Q: The target is Protein LURP-one-related 6, from Mesangiospermae.

Target sequence: MNNSIPVVSKIFCSSTPTMLMIRRRPIVVNGGGFVVTDLNHNVIFVIDGCGILGSKRELMVKDGEGEPILFVSRKVGIVQALSTRNKWNGYSMDYQGKDKLVFSLTDPKSCIATSTPMRIHIEPMRHCTNWDYEIGGSFADRDCRIIDCTGKTVAQMGKKDLIGGKDFYHVEVQAGYDQAFIIGVMAILDNINGESTRC

Starting nanobody, numbered sequentially along the chain: QVQLQESGGGLVQAGGSLRLSCAASGRTDGILKMGWFRQAPGTEREFVAAIFWSSGSTYYADSVKGRFTISIDKAKNTVYLQMNSLKPEDTAVYYCAANVILSSGDLELYWGQGTQVTVSS

A: All structures and effects here are computed, and none is measured by experiment.

Q: The first trial is S54G, in the binder's CDR2. The starting design has no reliable docking position, so Ser54 has no assignable partner. Would this hurt how the binder sticks?

A: Yes, it's predicted to hurt. Glycine removes a hydroxyl and loosens the backbone, but the placement stays uncertain, so no contact explains the loss.

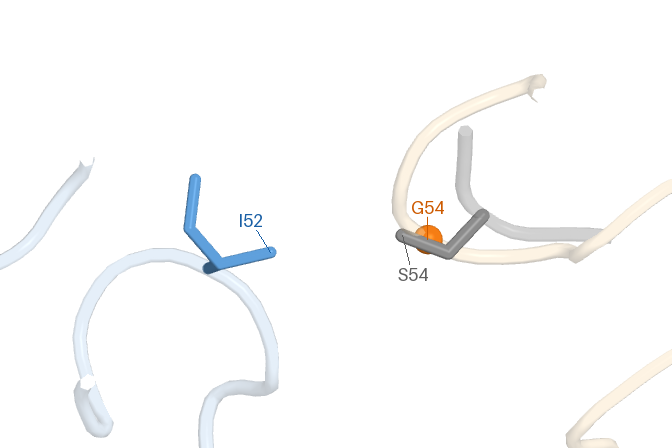
S54G near target Ile52, with the old side chain gray, the new one orange and target residues blue. Only one of the repeated predictions is pictured each time, with dashes for its possible hydrogen bonds; the text follows the consensus of the predictions, so the two can differ.

Q: Leu109, in CDR3, also lacks a dependable contact. Would swapping the parent sequence for the L109I variant improve our hit?

A: No, it's predicted to be a lateral change. The side chains are similar in size and greasiness, and docking remains unresolved.

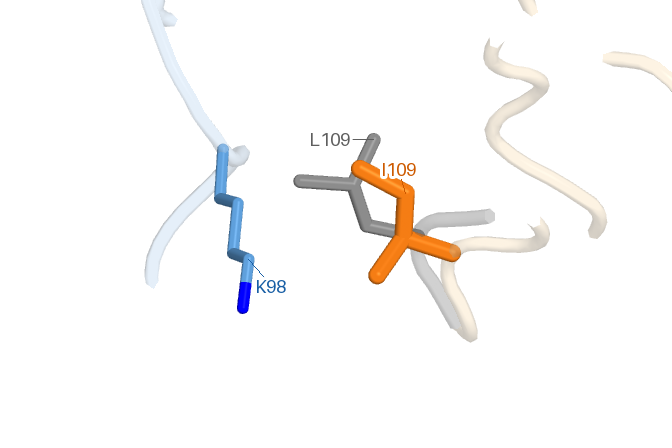
L109I with target Lys98.

Q: How should G30S, at a CDR1 glycine with no established partner, rank against the parent sequence?

A: Level with it in predicted binding. Adding a small polar side chain still leaves the binder without a convincing position.

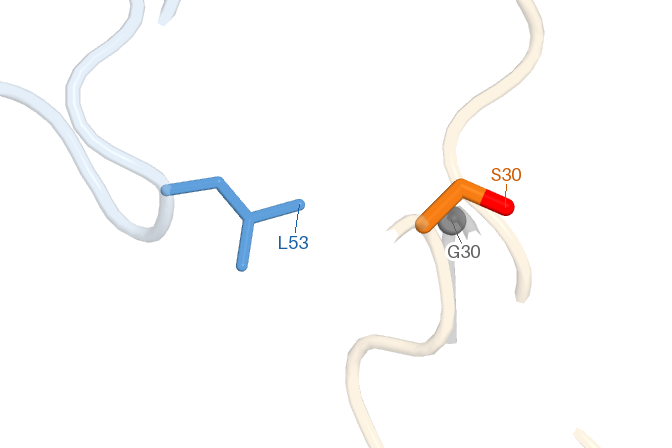
G30S with target Leu53.

Q: Would L107R hurt? The contacts of this CDR3 leucine are unknown at this stage.

A: Yes, binding is expected to weaken. A hydrophobic side chain becomes long and charged, though neither model is firm enough to show why that matters.

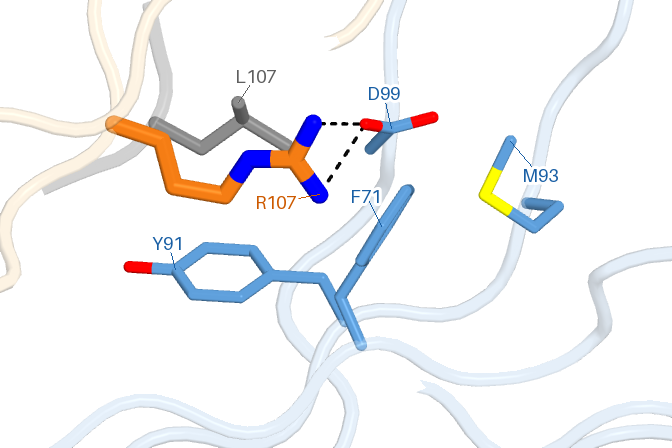
L107R with target Phe71, Tyr91, Met93 and Asp99.

Q: Would G105Y, at another CDR3 position with no clear partner, improve our hit?

A: No, it's a predicted setback. A bulky ring might restrict the loop, but that is a guess, since the complex remains ill-defined.

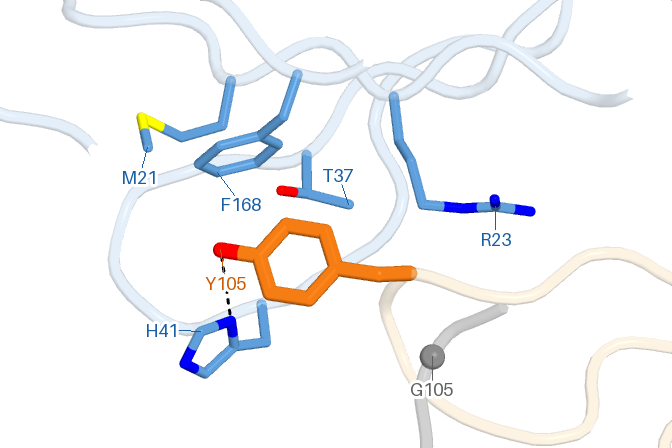
G105Y, with the old binder laid onto the new pose, showing target Met21, Arg23, Thr37, His41 and Phe168.

Q: How should S57H/I101L rank? Neither Ser57 in CDR2 nor Ile101 in CDR3 has a trustworthy contact.

A: Above the parent sequence in predicted binding, so both substitutions carry forward. The binder now docks convincingly. Its His57 hydrogen-bonds to target Glu67, and its Leu101 rests against target Leu53 and Phe71. Histidine's longer reach or leucine's different branching could be responsible, but this trial cannot separate them.

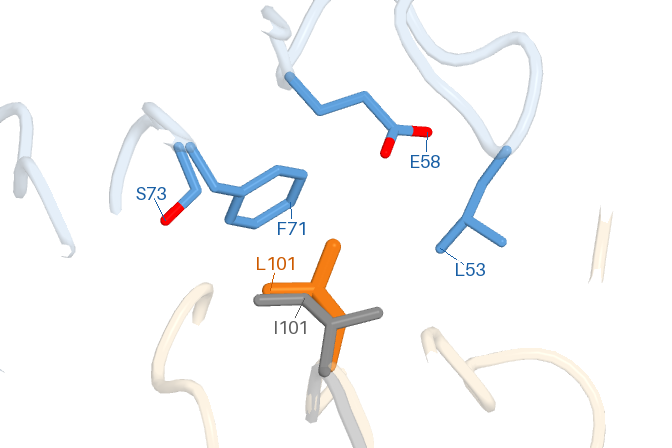
I101L with target Leu53, Glu58, Phe71 and Ser73.

Q: In this parent sequence, binder Leu107 lies against target Tyr91 and Asp99, with a backbone hydrogen bond to Tyr91. Would L107R hurt here?

A: Yes, it's predicted to hurt badly, and the binder loses its defined position. Although the target's Asp99 offers an opposite charge, the site probably depends on compact hydrophobic packing against the tyrosine ring.

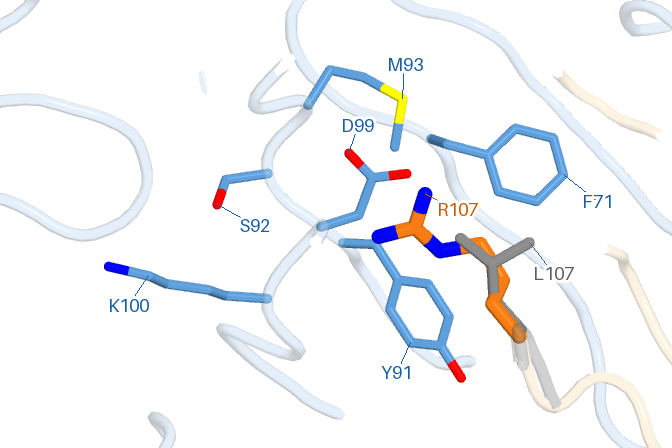
L107R, laid onto the earlier design's pose, with target Phe71, Tyr91, Ser92, Met93, Asp99 and Lys100.

Q: Ser104, in CDR3, shares a backbone-to-backbone hydrogen bond with target Val76. Would S104D improve our hit?

A: Yes, it's a predicted improvement and becomes the parent sequence. Asp104 keeps that bond and adds a salt bridge to target Lys75. The likely benefit is a new charge pair that leaves the backbone pairing intact.

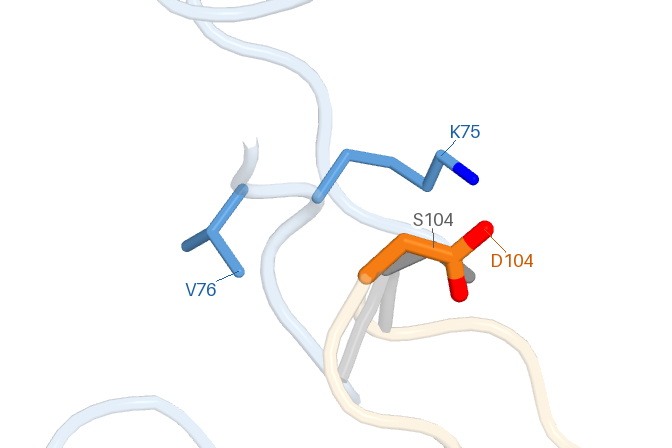
S104D with target Lys75 and Val76.

Q: Tyr59, in CDR2, sits against target Glu67 and Tyr95 and hydrogen-bonds to the latter. How should Y59K rank?

A: Far above the parent sequence in predicted binding, and it is kept. Lys59 forms a salt bridge with target Glu67. Binder His57 also regains its hydrogen bond to Glu67, which had slipped from the model, and meets target Pro68. This acidic loop apparently suits a flexible positive side chain better than an aromatic ring.

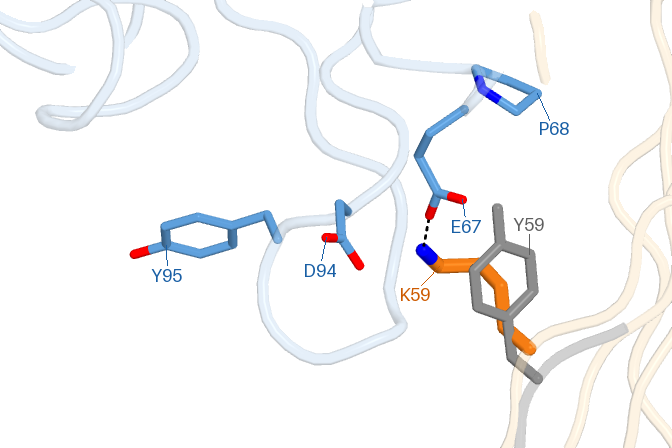
Y59K with target Glu67, Pro68, Asp94 and Tyr95.

Q: Would S54K/L107W hurt? Binder Ser54 only grazes target Ile52, while Leu107 nestles against target Phe71 and Tyr91 and bonds to Tyr91 through its backbone.

A: Yes, it's predicted to hurt a great deal. Lys54 reaches target Leu53 and forms a salt bridge with Glu58, while Trp107 contacts Phe71, Tyr91 and Asp99 but loses the backbone bond. Binder Phe37 gains target Gln96, yet binder His57 loses its bond to Glu67, Leu101 leaves Leu53, and Leu109 leaves Lys98. The added bulk may disturb the wider fit, though neither substitution can be blamed alone.

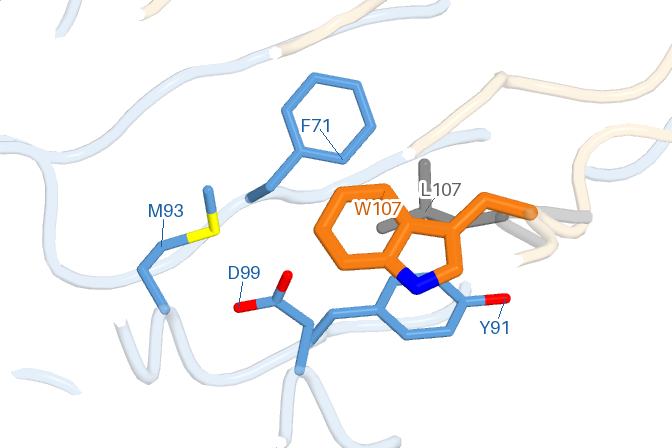
L107W with target Phe71, Tyr91, Met93 and Asp99.

Q: The binder's Asn99, in CDR3, just brushes the target's Asp99. Would N99K improve our hit?

A: No, the prediction is a setback. The lysine lies against the aspartate without forming a salt bridge, and binder Leu109 loses contact with target Lys98. A longer side chain may nudge the loop out of place.

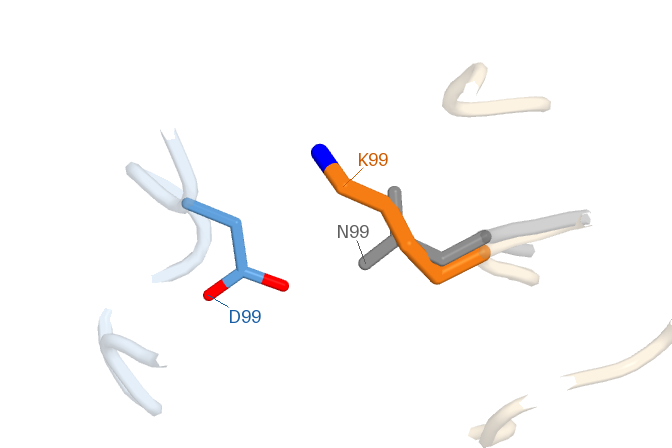
N99K with target Asp99.

Q: Binder Leu101 is in contact with target Leu53, Glu58 and Phe71. How should L101D rank?

A: Above the parent sequence in predicted binding, so it takes over. Asp101 forms salt bridges with target Arg57 and Lys75, hydrogen-bonds to Ser73 and still touches Phe71. These gains seem to outweigh sitting near the negative Glu58.

The neighbors rearrange too. Binder Asp104 loses its bonds to target Lys75 and Val76, and Gly105 loses its backbone bond to Ser73. Meanwhile, the backbone of binder Leu102 bonds to Lys75, Ser54 meets Leu53, and Phe37 meets Gln96. A site that looked hydrophobic around leucine thus has polar partners within reach.

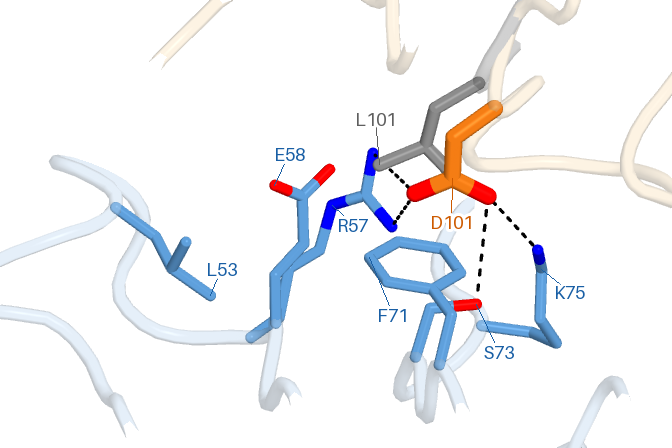
L101D with target Leu53, Arg57, Glu58, Phe71, Ser73 and Lys75.

Q: Binder His57 hydrogen-bonds to target Glu67 and leans on Pro68. Would H57W hurt?

A: Yes, a large loss is predicted. Tryptophan keeps the Pro68 contact but not the hydrogen bond, and the binder shifts. Its Phe52 comes away from target Pro68 and Tyr95, while Ser54 trades Leu53 for a hydrogen bond to Glu58 and Ser55 moves onto Leu53. The larger ring probably cannot fit where histidine does.

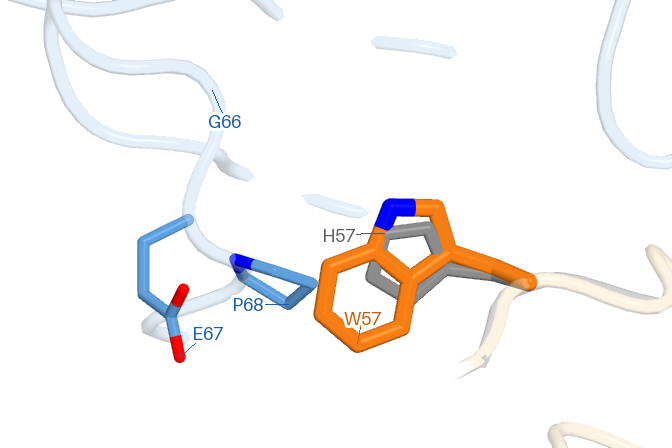
H57W, with the old binder laid onto the new pose, showing target Gly66, Glu67 and Pro68.

Q: Binder Leu107 now touches target Phe71, Tyr91 and Asp99 and retains its backbone bond to Tyr91. Would L107K improve our hit?

A: No, it's a major predicted setback, with no credible docking left. As with arginine, a charged tip seems a poor replacement for leucine against these aromatic rings.

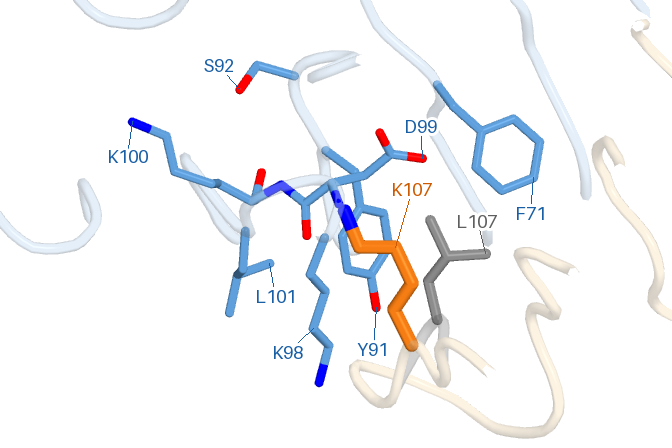
L107K, laid onto the earlier design's pose, with target Phe71, Tyr91, Ser92, Lys98, Asp99, Lys100 and Leu101.

Q: How should N99F rank, given that binder Asn99 still makes only glancing contact with target Asp99?

A: Far below the parent sequence in predicted binding. The placement becomes unreliable, so there are no new contacts to read. Since lysine also loses ground here, the position may have little room, or asparagine may help shape CDR3.

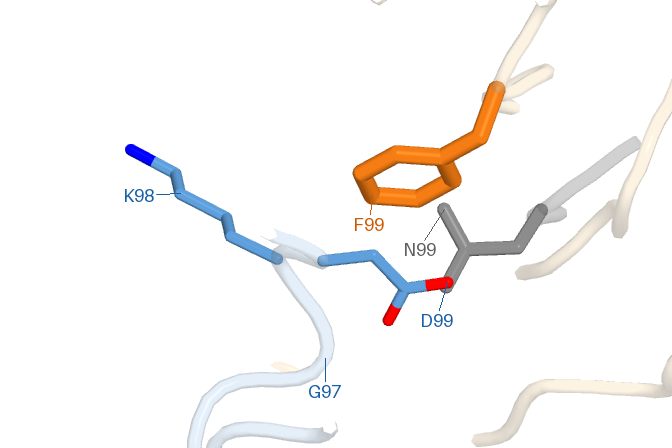
N99F with target Gly97, Lys98 and Asp99.

Q: Which design comes out best overall?

A: The one carrying S57H/Y59K/I101D/S104D relative to the start. It has a confidently modelled interface and far better predicted binding.

Final sequence: QVQLQESGGGLVQAGGSLRLSCAASGRTDGILKMGWFRQAPGTEREFVAAIFWSSGHTKYADSVKGRFTISIDKAKNTVYLQMNSLKPEDTAVYYCAANVDLSDGDLELYWGQGTQVTVSS

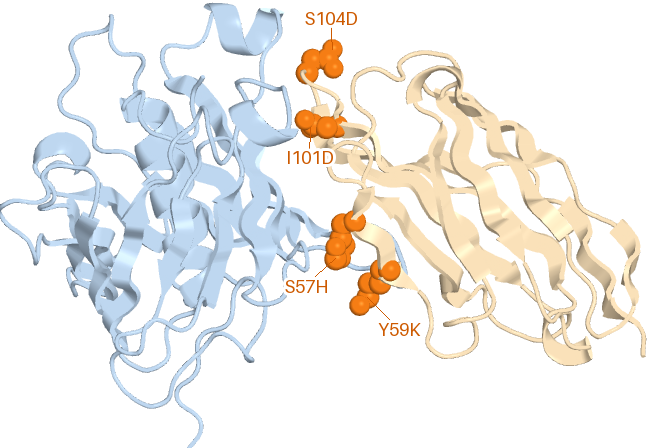
The whole final complex, with the target pale blue, the binder pale orange and side chains that differ from the start as orange spheres.

Q: What does this target want from a binder?

A: The predictions favor well-placed charges around a hydrophobic center. In CDR2, that means a lysine at 59 and a modestly sized hydrogen-bonding residue such as His57, both facing target Glu67. In CDR3, it means an aspartate at 101 between target Arg57 and Lys75, and leucine at 107 against Phe71 and Tyr91. Asp104 helps when introduced, but it makes no direct contact in the final model.

Other contacts are modelled but untested by substitution. Binder Phe52 covers target Met60, Pro68, Met93 and Tyr95, with Phe47 and Ala50 also against Tyr95, and Leu32 against Phe71. Binder Lys33 and Glu108 form salt bridges with target Asp99 and Lys98, respectively, and the CDR3 backbone bonds to Lys75 and Val76.

The predictions disfavor positive charge at binder position 107, tryptophan at 57 and larger side chains at 99. Glycine at 54 and tyrosine at 105 also fare worse, though only in uncertain models. A nearby opposite charge is not enough to justify a substitution, which is favored when the surrounding fit holds as well.